The binder covers a largely helical surface of an HTH cro/C1-type domain-containing protein from Actinomycetes. At one end, nonpolar side chains lie beside short loops; at the other, a helix displays several arginines.

Target sequence: MTEKNERTFAELLDYLFREVHPKGRGPYTYSEVSQGIRDTSGVTISASAIQQLRTGTNTNPKMQTIRALAGFFGVNPGYFFDEAEAERQRAEIQLVAAMRDQDVRRVALRANGLSTSSLHMLNTVIDQARRLEGMPEEPDESALLDDE

Starting minibinder, 68 residues: MAKKKLKKIKNKEDAKKYSADELNDILNYLDKIKAKKPGGLSKEERKKMRLILSVLFKDNPITFKMFP

Structure prediction before any mutation:
């Protein structure tokens, strides 16, 4: 694994806009992000400046701007510089996204503290339910294991 | 019932007294009232929501931007 990623800053920022927002509404507007940064850190970054960074019109953000954007979305600034950190942040974002569903959240919260054997049994039931609903089998679960 | 429990939560220690199921019910209540309010949750309601999220998600700041 290399520490560098070919993704542009614009692509990394676009992901945050697309994925990090409350359920039931679309992405934050540039004005909302600009105002949120000003409200929490006192840093002034205009809506148009944010748009230029997201679209790739400006490819050279200042470090202060990078930190402010990371802070607004709740990710570590390393998200923009280190692919391993970006992958961890994206995984965390997708987990939180799933947890916005109250029923998914209830299952997840009630699973906390179960033994390894109980969690295994629970996963078997979940697999069965997913199969009955015609959902794709988790192709990585049985064939691929990452370092723990 | 969730409304009464929400009123009692003034700090993180108050939120820790409730089970995960109870905290989840309060989050669901906050989601419902946000949908009905122009301008969303009040400043006090949002503060309480953040306390609950901090307990449930162990201070994960992403949750503050992804919940209502």
């Amino acid at each position: 694994m290399t520490e560098k990623n070919e993704r542009t800053f614009a692509e990394l920022l676009d992901y945050l806009f697309r994925e990090v927002h409350p359920k039931g509404r679309g992405p934050y507007t540039y004005s909302e992000v600009s105002q949120g940064i000003r409200d929490t850190s006192g840093v002034t970054i205009s809506a148009s400046a944010i748009q230029q960074l997201r679209t790739g019109t400006n490819t050279n953000p200042k470090m202060q701007t990078i930190r402010a954007l990371a802070g607004f979305f709740g990710v570590n600034p390393g998200y923009f510089f280190d692919e391993a950190e970006a992958e961890r942040q994206r995984a965390e974002i997708q987990l939180v996204a799933a947890m916005r569903d109250q029923d998914v959240r209830r299952v997840a919260l009630r699973a906390n503290g179960l033994s390894t054997s109980s969690l295994h049994m629970l996963n078997t039931v979940i697999d069965q339910a997913r199969r009955l609903e015609g959902m794709p089998e988790e192709p990585d679960e049985s064939a691929l294991l990452d370092d723990e | 019932m969730a409304k009464k429990k929400l009123k009692k939560i003034k700090n993180k220690e108050d939120a820790k007294k409730y089970s995960a199921d109870e905290l989840n019910d309060i989050l669901n209540y906050l989601d419902k009232i946000k949908a009905k309010k122009p301008g969303g949750l009040s400043k006090e309601e949002r503060k309480k929501m953040r306390l609950i999220l901090s307990v449930l998600f162990k201070d994960n700041p992403i949750t503050f931007k992804m919940f209502p």

Binder helix 3 faces the target's Arg105, Arg106 and Arg110, while helix 5 lies across its Val20, Ile93 and Val96. All structures and binding effects here are computed with a model, not measured. Each variant is built on, and compared with, the best design so far, called the incumbent.

## Variant 1: D31E

The predicted grip of the D31E variant on the target tightens. Binder Asp31, in helix 3, has no steady contact, whereas glutamate hydrogen-bonds to target Gln102, probably because its extra methylene carries the carboxylate within reach. This variant becomes the incumbent.

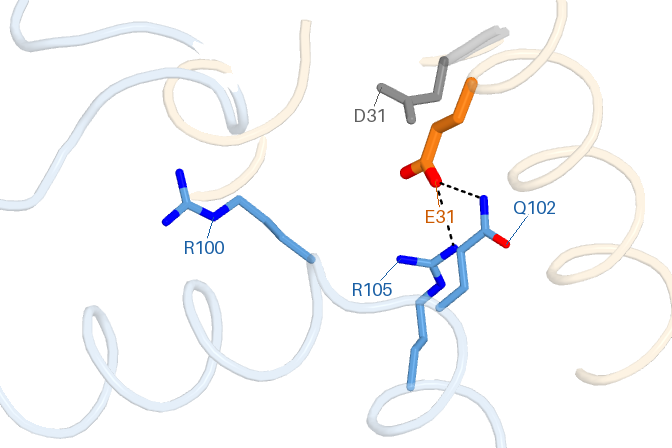
D31E near target Arg100, Gln102 and Arg105, with the old side chain gray, the new one orange and target residues blue. Throughout, dashed lines are the polar contacts of just the one model drawn; some don't hold up in repeat predictions, and the text doesn't count them.

## Variant 2: M66L

For M66L, the predicted outcome is a loss of affinity. Binder Met66, in helix 5, nestles among target Val20, Ile93, Val96, Ala97 and Arg100. Leucine keeps most of these contacts but misses Ile93, suggesting that a shorter, branched chain fills the pocket less well. Methionine stays.

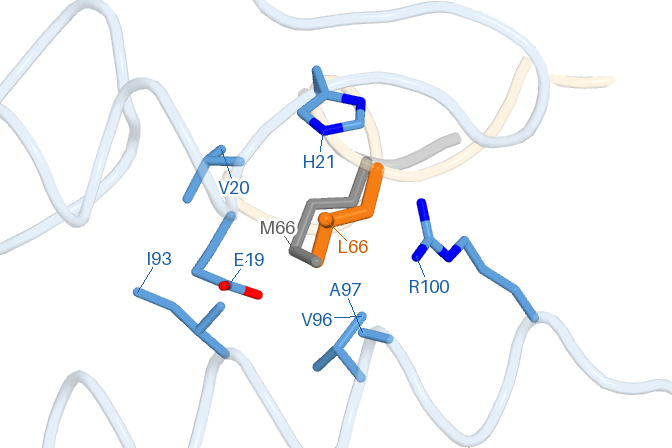
M66L among target Val20, Ile93, Val96, Ala97 and Arg100.

## Variant 3: M66S

Predicted affinity for the M66S variant goes down sharply. No reliable bound arrangement emerges, so new contacts cannot be assigned. Small, polar serine presumably leaves methionine's largely nonpolar pocket empty.

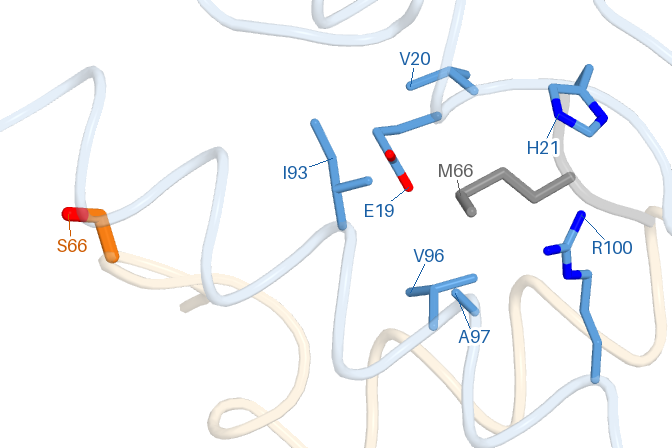
M66S overlaid on the earlier design's pose, near target Val20, Ile93 and Val96.

## Variant 4: L56I and K65F

With L56I and K65F together, the modelled grip loosens greatly. In helix 4, isoleucine only grazes target Leu109, against which leucine rests. In helix 5, phenylalanine retains lysine's contacts with target Tyr28, Phe72 and Phe73 and adds Gly74, but forfeits the hydrogen bond to the Phe72 backbone. Either loss could matter, and neither mutation is kept.

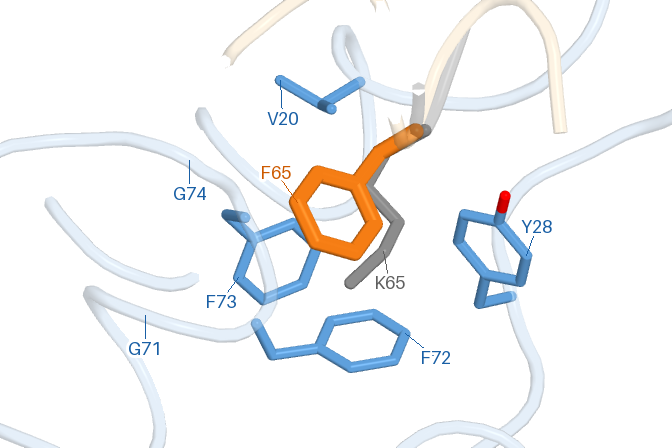
K65F beside target Tyr28, Phe72, Phe73 and Gly74.

## Variant 5: M66F

M66F brings a predicted loss of affinity. The ring touches target Glu19 but misses Ile93, and the backbone hydrogen bond to target Lys23 disappears. As with leucine, nonpolar character seems insufficient without methionine's slender, flexible shape.

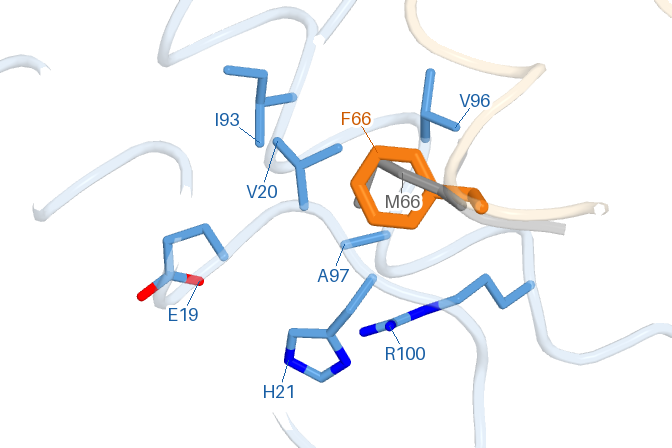
M66F among target Glu19, Val20, Ile93, Val96 and Arg100.

## Variant 6: M66Y

Predicted affinity for the M66Y variant falls steeply, and the model cannot place the binder with confidence. Tyrosine adds a hydroxyl to an already unfavorable ring, and burying that polar group may be costly. The incumbent remains D31E.

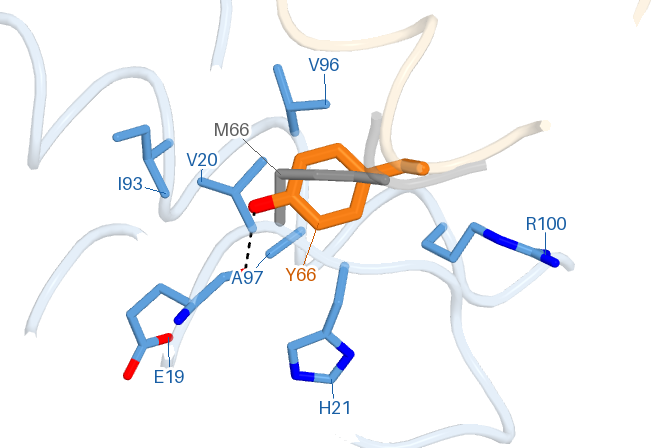
M66Y near target Val20, Ile93, Val96 and Ala97.

## Variant 7: N28I and I62L

The computed grip tightens with N28I and I62L. In helix 3, Ile28 still rests on target Gln102 but cannot make asparagine's hydrogen bond to Arg105. In helix 5, Leu62 trades target Gly74 and Val75 for Val20, retaining Glu92, Ile93 and Val96. Binder Phe67 gains contacts with target Met99 and Arg105, while Glu31 loses its hydrogen bond. Better nonpolar packing may outweigh the polar losses, although neither mutation can be credited alone. Both are carried forward.

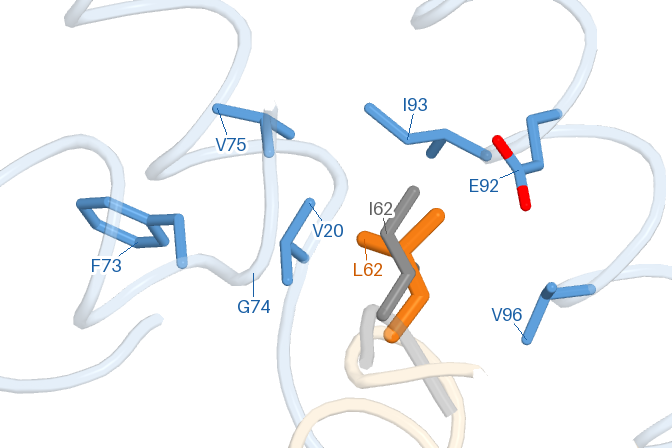
I62L among target Val20, Gly74, Val75, Glu92, Ile93 and Val96.

## Variant 8: N24E

The predicted outcome of N24E is a large loss of affinity. Binder Asn24, in helix 3, hydrogen-bonds to target Arg105 and lies against Leu109; with glutamate, no dependable pose is found. Despite the nearby arginines, a longer, charged chain may fit poorly beside that leucine. Asparagine is retained.

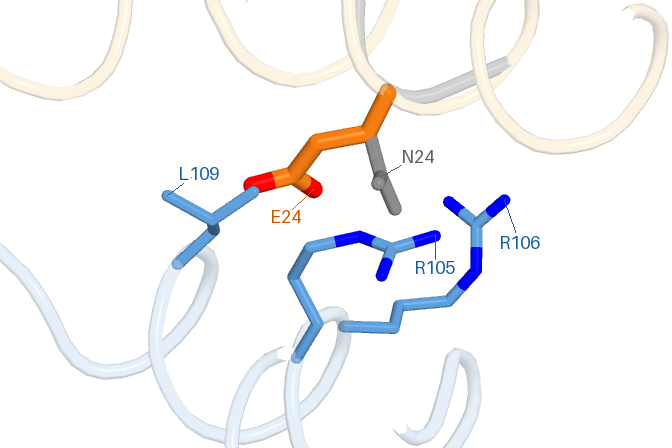
N24E overlaid on the earlier design's pose, near target Arg105, Arg106 and Leu109.

## Variant 9: L27I

Predicted affinity for the L27I variant goes down. Binder Leu27, in helix 3, leans on target Arg105, which isoleucine scarcely reaches, and binder Thr63 also loses target Val96. Leucine's shape appears better suited to the arginine's long side chain, and it stays.

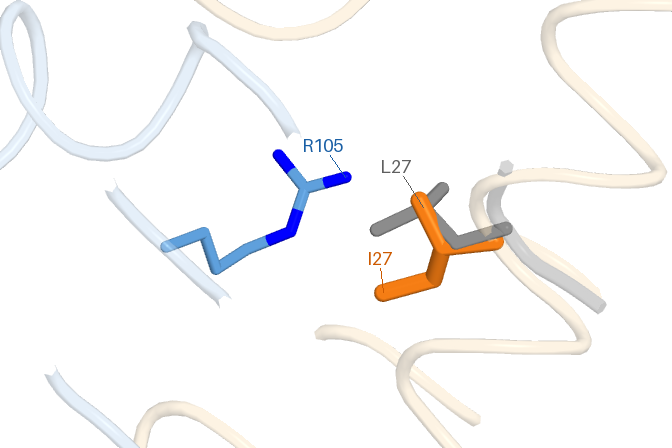
L27I beside target Arg105.

## Variant 10: M66E

The modelled grip of the M66E variant loosens drastically, leaving no credible pose. Glutamate resembles methionine in length, but would bring a charge among target Val20, Ile93 and Val96, a cost that nearby Arg100 apparently cannot repay.

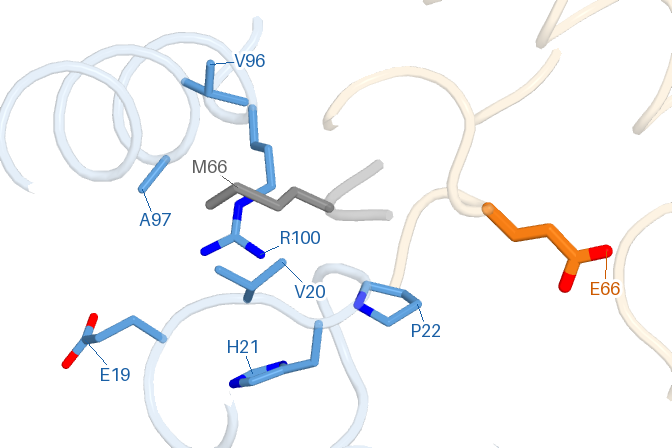
M66E overlaid on the earlier design's pose, near target Val20, Val96, Ala97 and Arg100.

## Variant 11: N60R

For N60R, a loss of affinity is predicted. Binder Asn60, in the loop before helix 5, hydrogen-bonds to target Glu92; arginine lies against the same residue and forms a salt bridge. These contacts do not explain the decline, though immobilizing a long side chain can offset an ion pair's benefit. The incumbent stands.

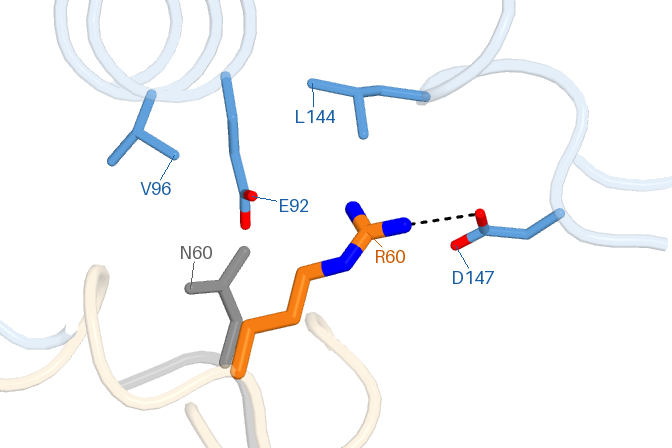
N60R near target Glu92, Val96, Leu144 and Asp147.

## Variant 12: P68L

Predicted affinity for the P68L variant goes up. The binder's terminal proline rests on target Lys23, whereas leucine merely brushes Pro22. Elsewhere, binder Glu31 regains its hydrogen bond to target Gln102, and Phe67 exchanges target Arg105 for Val96. The benefit may therefore be indirect, perhaps a resettling of the chain end. This variant becomes the incumbent.

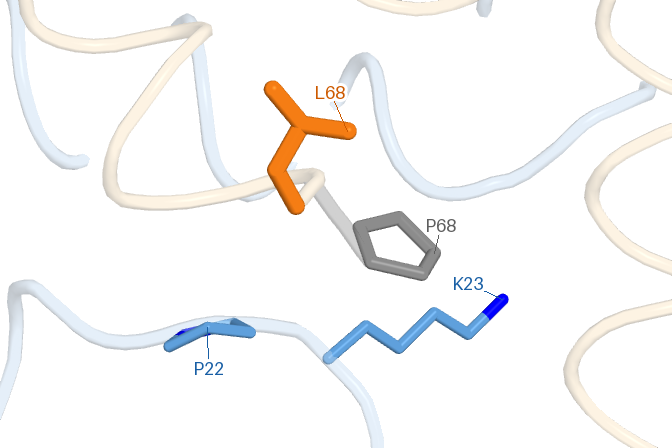
P68L beside target Pro22 and Lys23.

## Variant 13: L62A

The predicted grip of the L62A variant loosens markedly. Binder Leu62 contacts target Val20, Gly74, Glu92, Ile93 and Val96, while alanine offers only a backbone hydrogen bond to Gly74. Binder Asn60 also loses its bond to target Glu92. A methyl group is probably too small to cover this patch, and leucine stays.

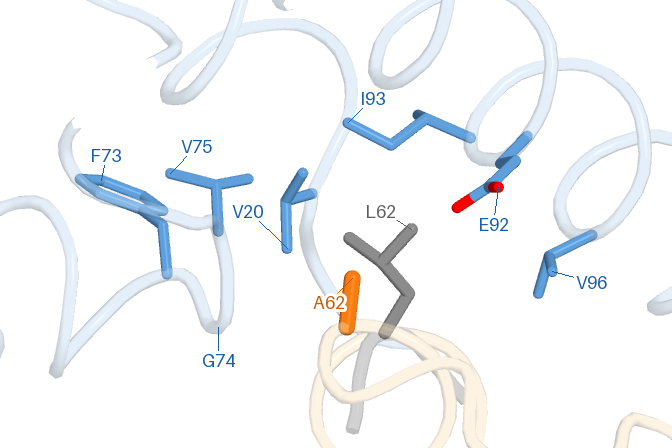
L62A among target Val20, Gly74, Glu92, Ile93 and Val96.

## Variant 14: L27Y

L27Y gives a computed loss of affinity. Tyrosine, like leucine, rests on target Arg105, but binder Asp21 no longer packs against target Arg110, and Glu31 swaps its bond to target Gln102 for a salt bridge with Lys23. The bulkier ring may disturb the seating of helix 3, so contact with Arg105 alone seems insufficient. Leucine is retained.

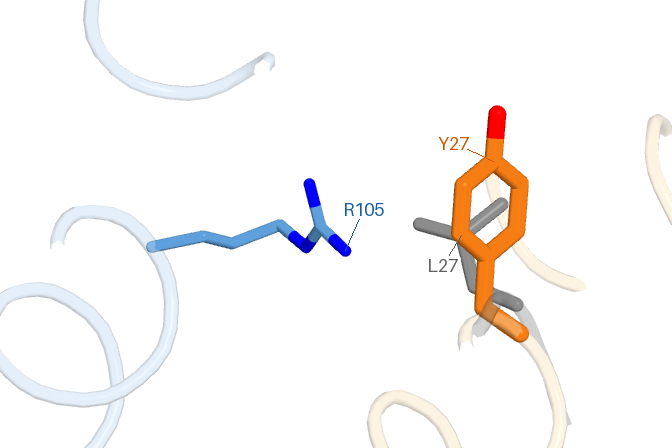
L27Y beside target Arg105.

## Variant 15: L68T

Predicted affinity for the L68T variant goes down. Both side chains only skim target Pro22, so direct contact does not account for the difference. Binder Phe67 regains target Arg105 and Glu31 loses its bond to Gln102, partly reversing the shifts seen with P68L. Leu68 stays.

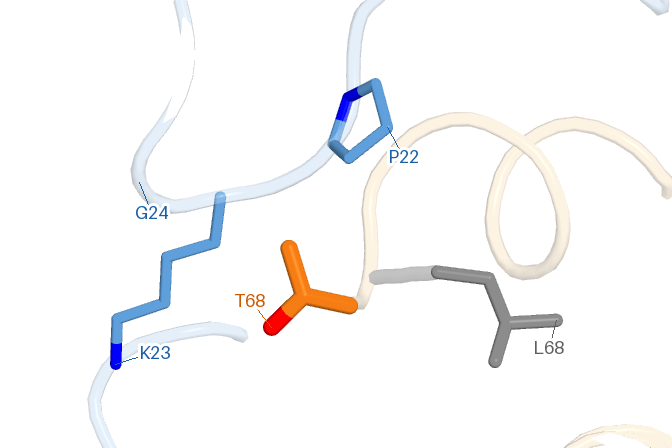
L68T near target Pro22, Lys23 and Gly24.

## Variant 16: A20I and M66L

The modelled grip loosens with A20I and M66L. In helix 3, Ile20 packs against target Leu109, which alanine hardly reaches. Leu66, however, again misses target Ile93, and binder Leu62 loses target Val20 and Val96. M66L was unfavorable alone and may explain the result, leaving the effect of A20I unknown. Neither is kept.

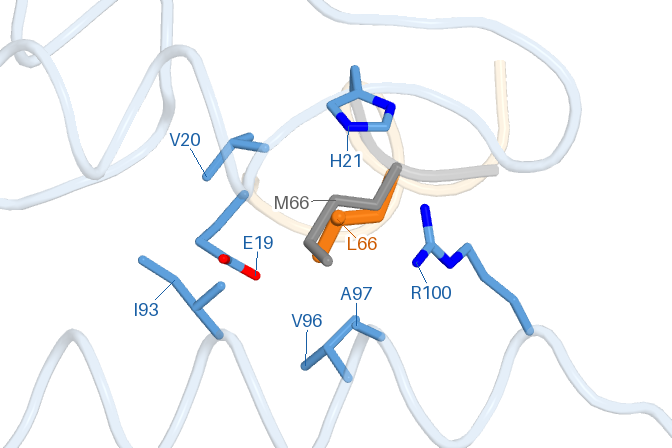
M66L, from the variant with A20I, among target Val20, Ile93, Val96 and Arg100.

## Variant 17: D21E and M66L

For D21E with M66L, the predicted outcome is a loss of affinity. Binder Asp21, in helix 3, forms salt bridges with target Arg106 and Arg110, whereas glutamate keeps only the latter. Leu66 once more lacks target Ile93. Both changes could contribute, but D21E is not tested alone. The incumbent is unchanged.

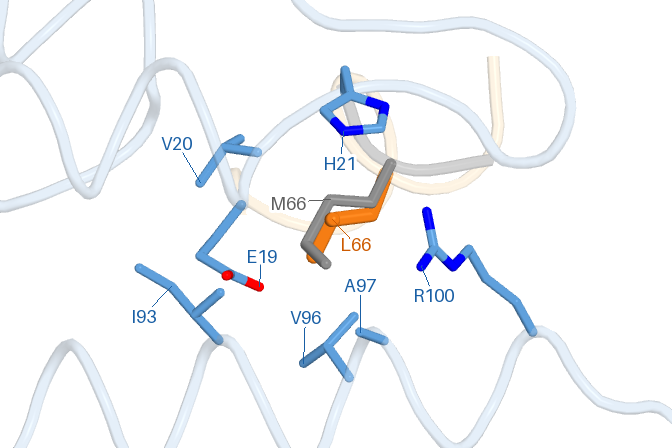
M66L, from the variant with D21E, among target Val20, Ile93, Val96 and Arg100.

## What the target favors

The best design is variant 12, which carries N28I, D31E, I62L and P68L. Its predicted affinity is far above that of the start, and its interface is modelled with confidence.

Final sequence: MAKKKLKKIKNKEDAKKYSADELNDILIYLEKIKAKKPGGLSKEERKKMRLILSVLFKDNPLTFKMFL

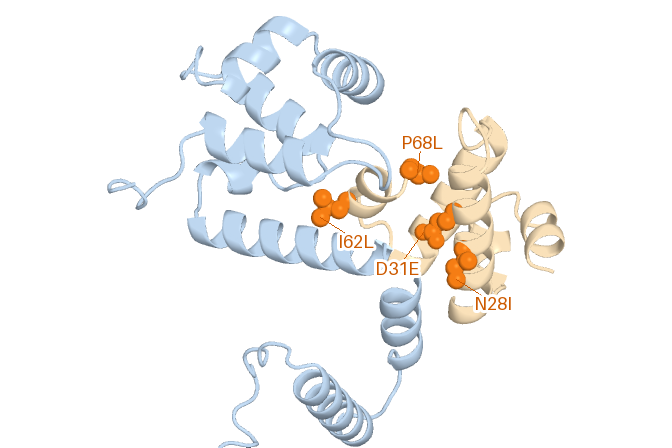
The final complex, with the target pale blue, the binder pale orange and side chains that differ from the start as orange spheres.

The predictions favor a nonpolar core in binder helix 5, with methionine at 66 and a substantial aliphatic chain such as leucine at 62, covering target Val20, Ile93 and Val96. Binder Phe67 extends this patch to target Met99, and leucine is preferred at 68, probably for indirect reasons.

Along helix 3, they favor asparagine at 24 and leucine at 27 against target Arg105, and glutamate at 31, which reaches target Gln102 and Arg105 in the final model. Binder Asp21 and Asp25 supply salt bridges, Ile28 meets target Gln102, Leu56 covers target Leu109, and Lys65 bonds to the backbone of target Phe72, although none of these positions is tested in isolation.

The changes to avoid, on these predictions, are alanine at 62, branched, aromatic, small polar or acidic replacements at 66, and isoleucine or tyrosine at 27. Opposite charge alone is a poor guide: glutamate at 24 and arginine at 60 both lower predicted affinity despite facing complementary target residues.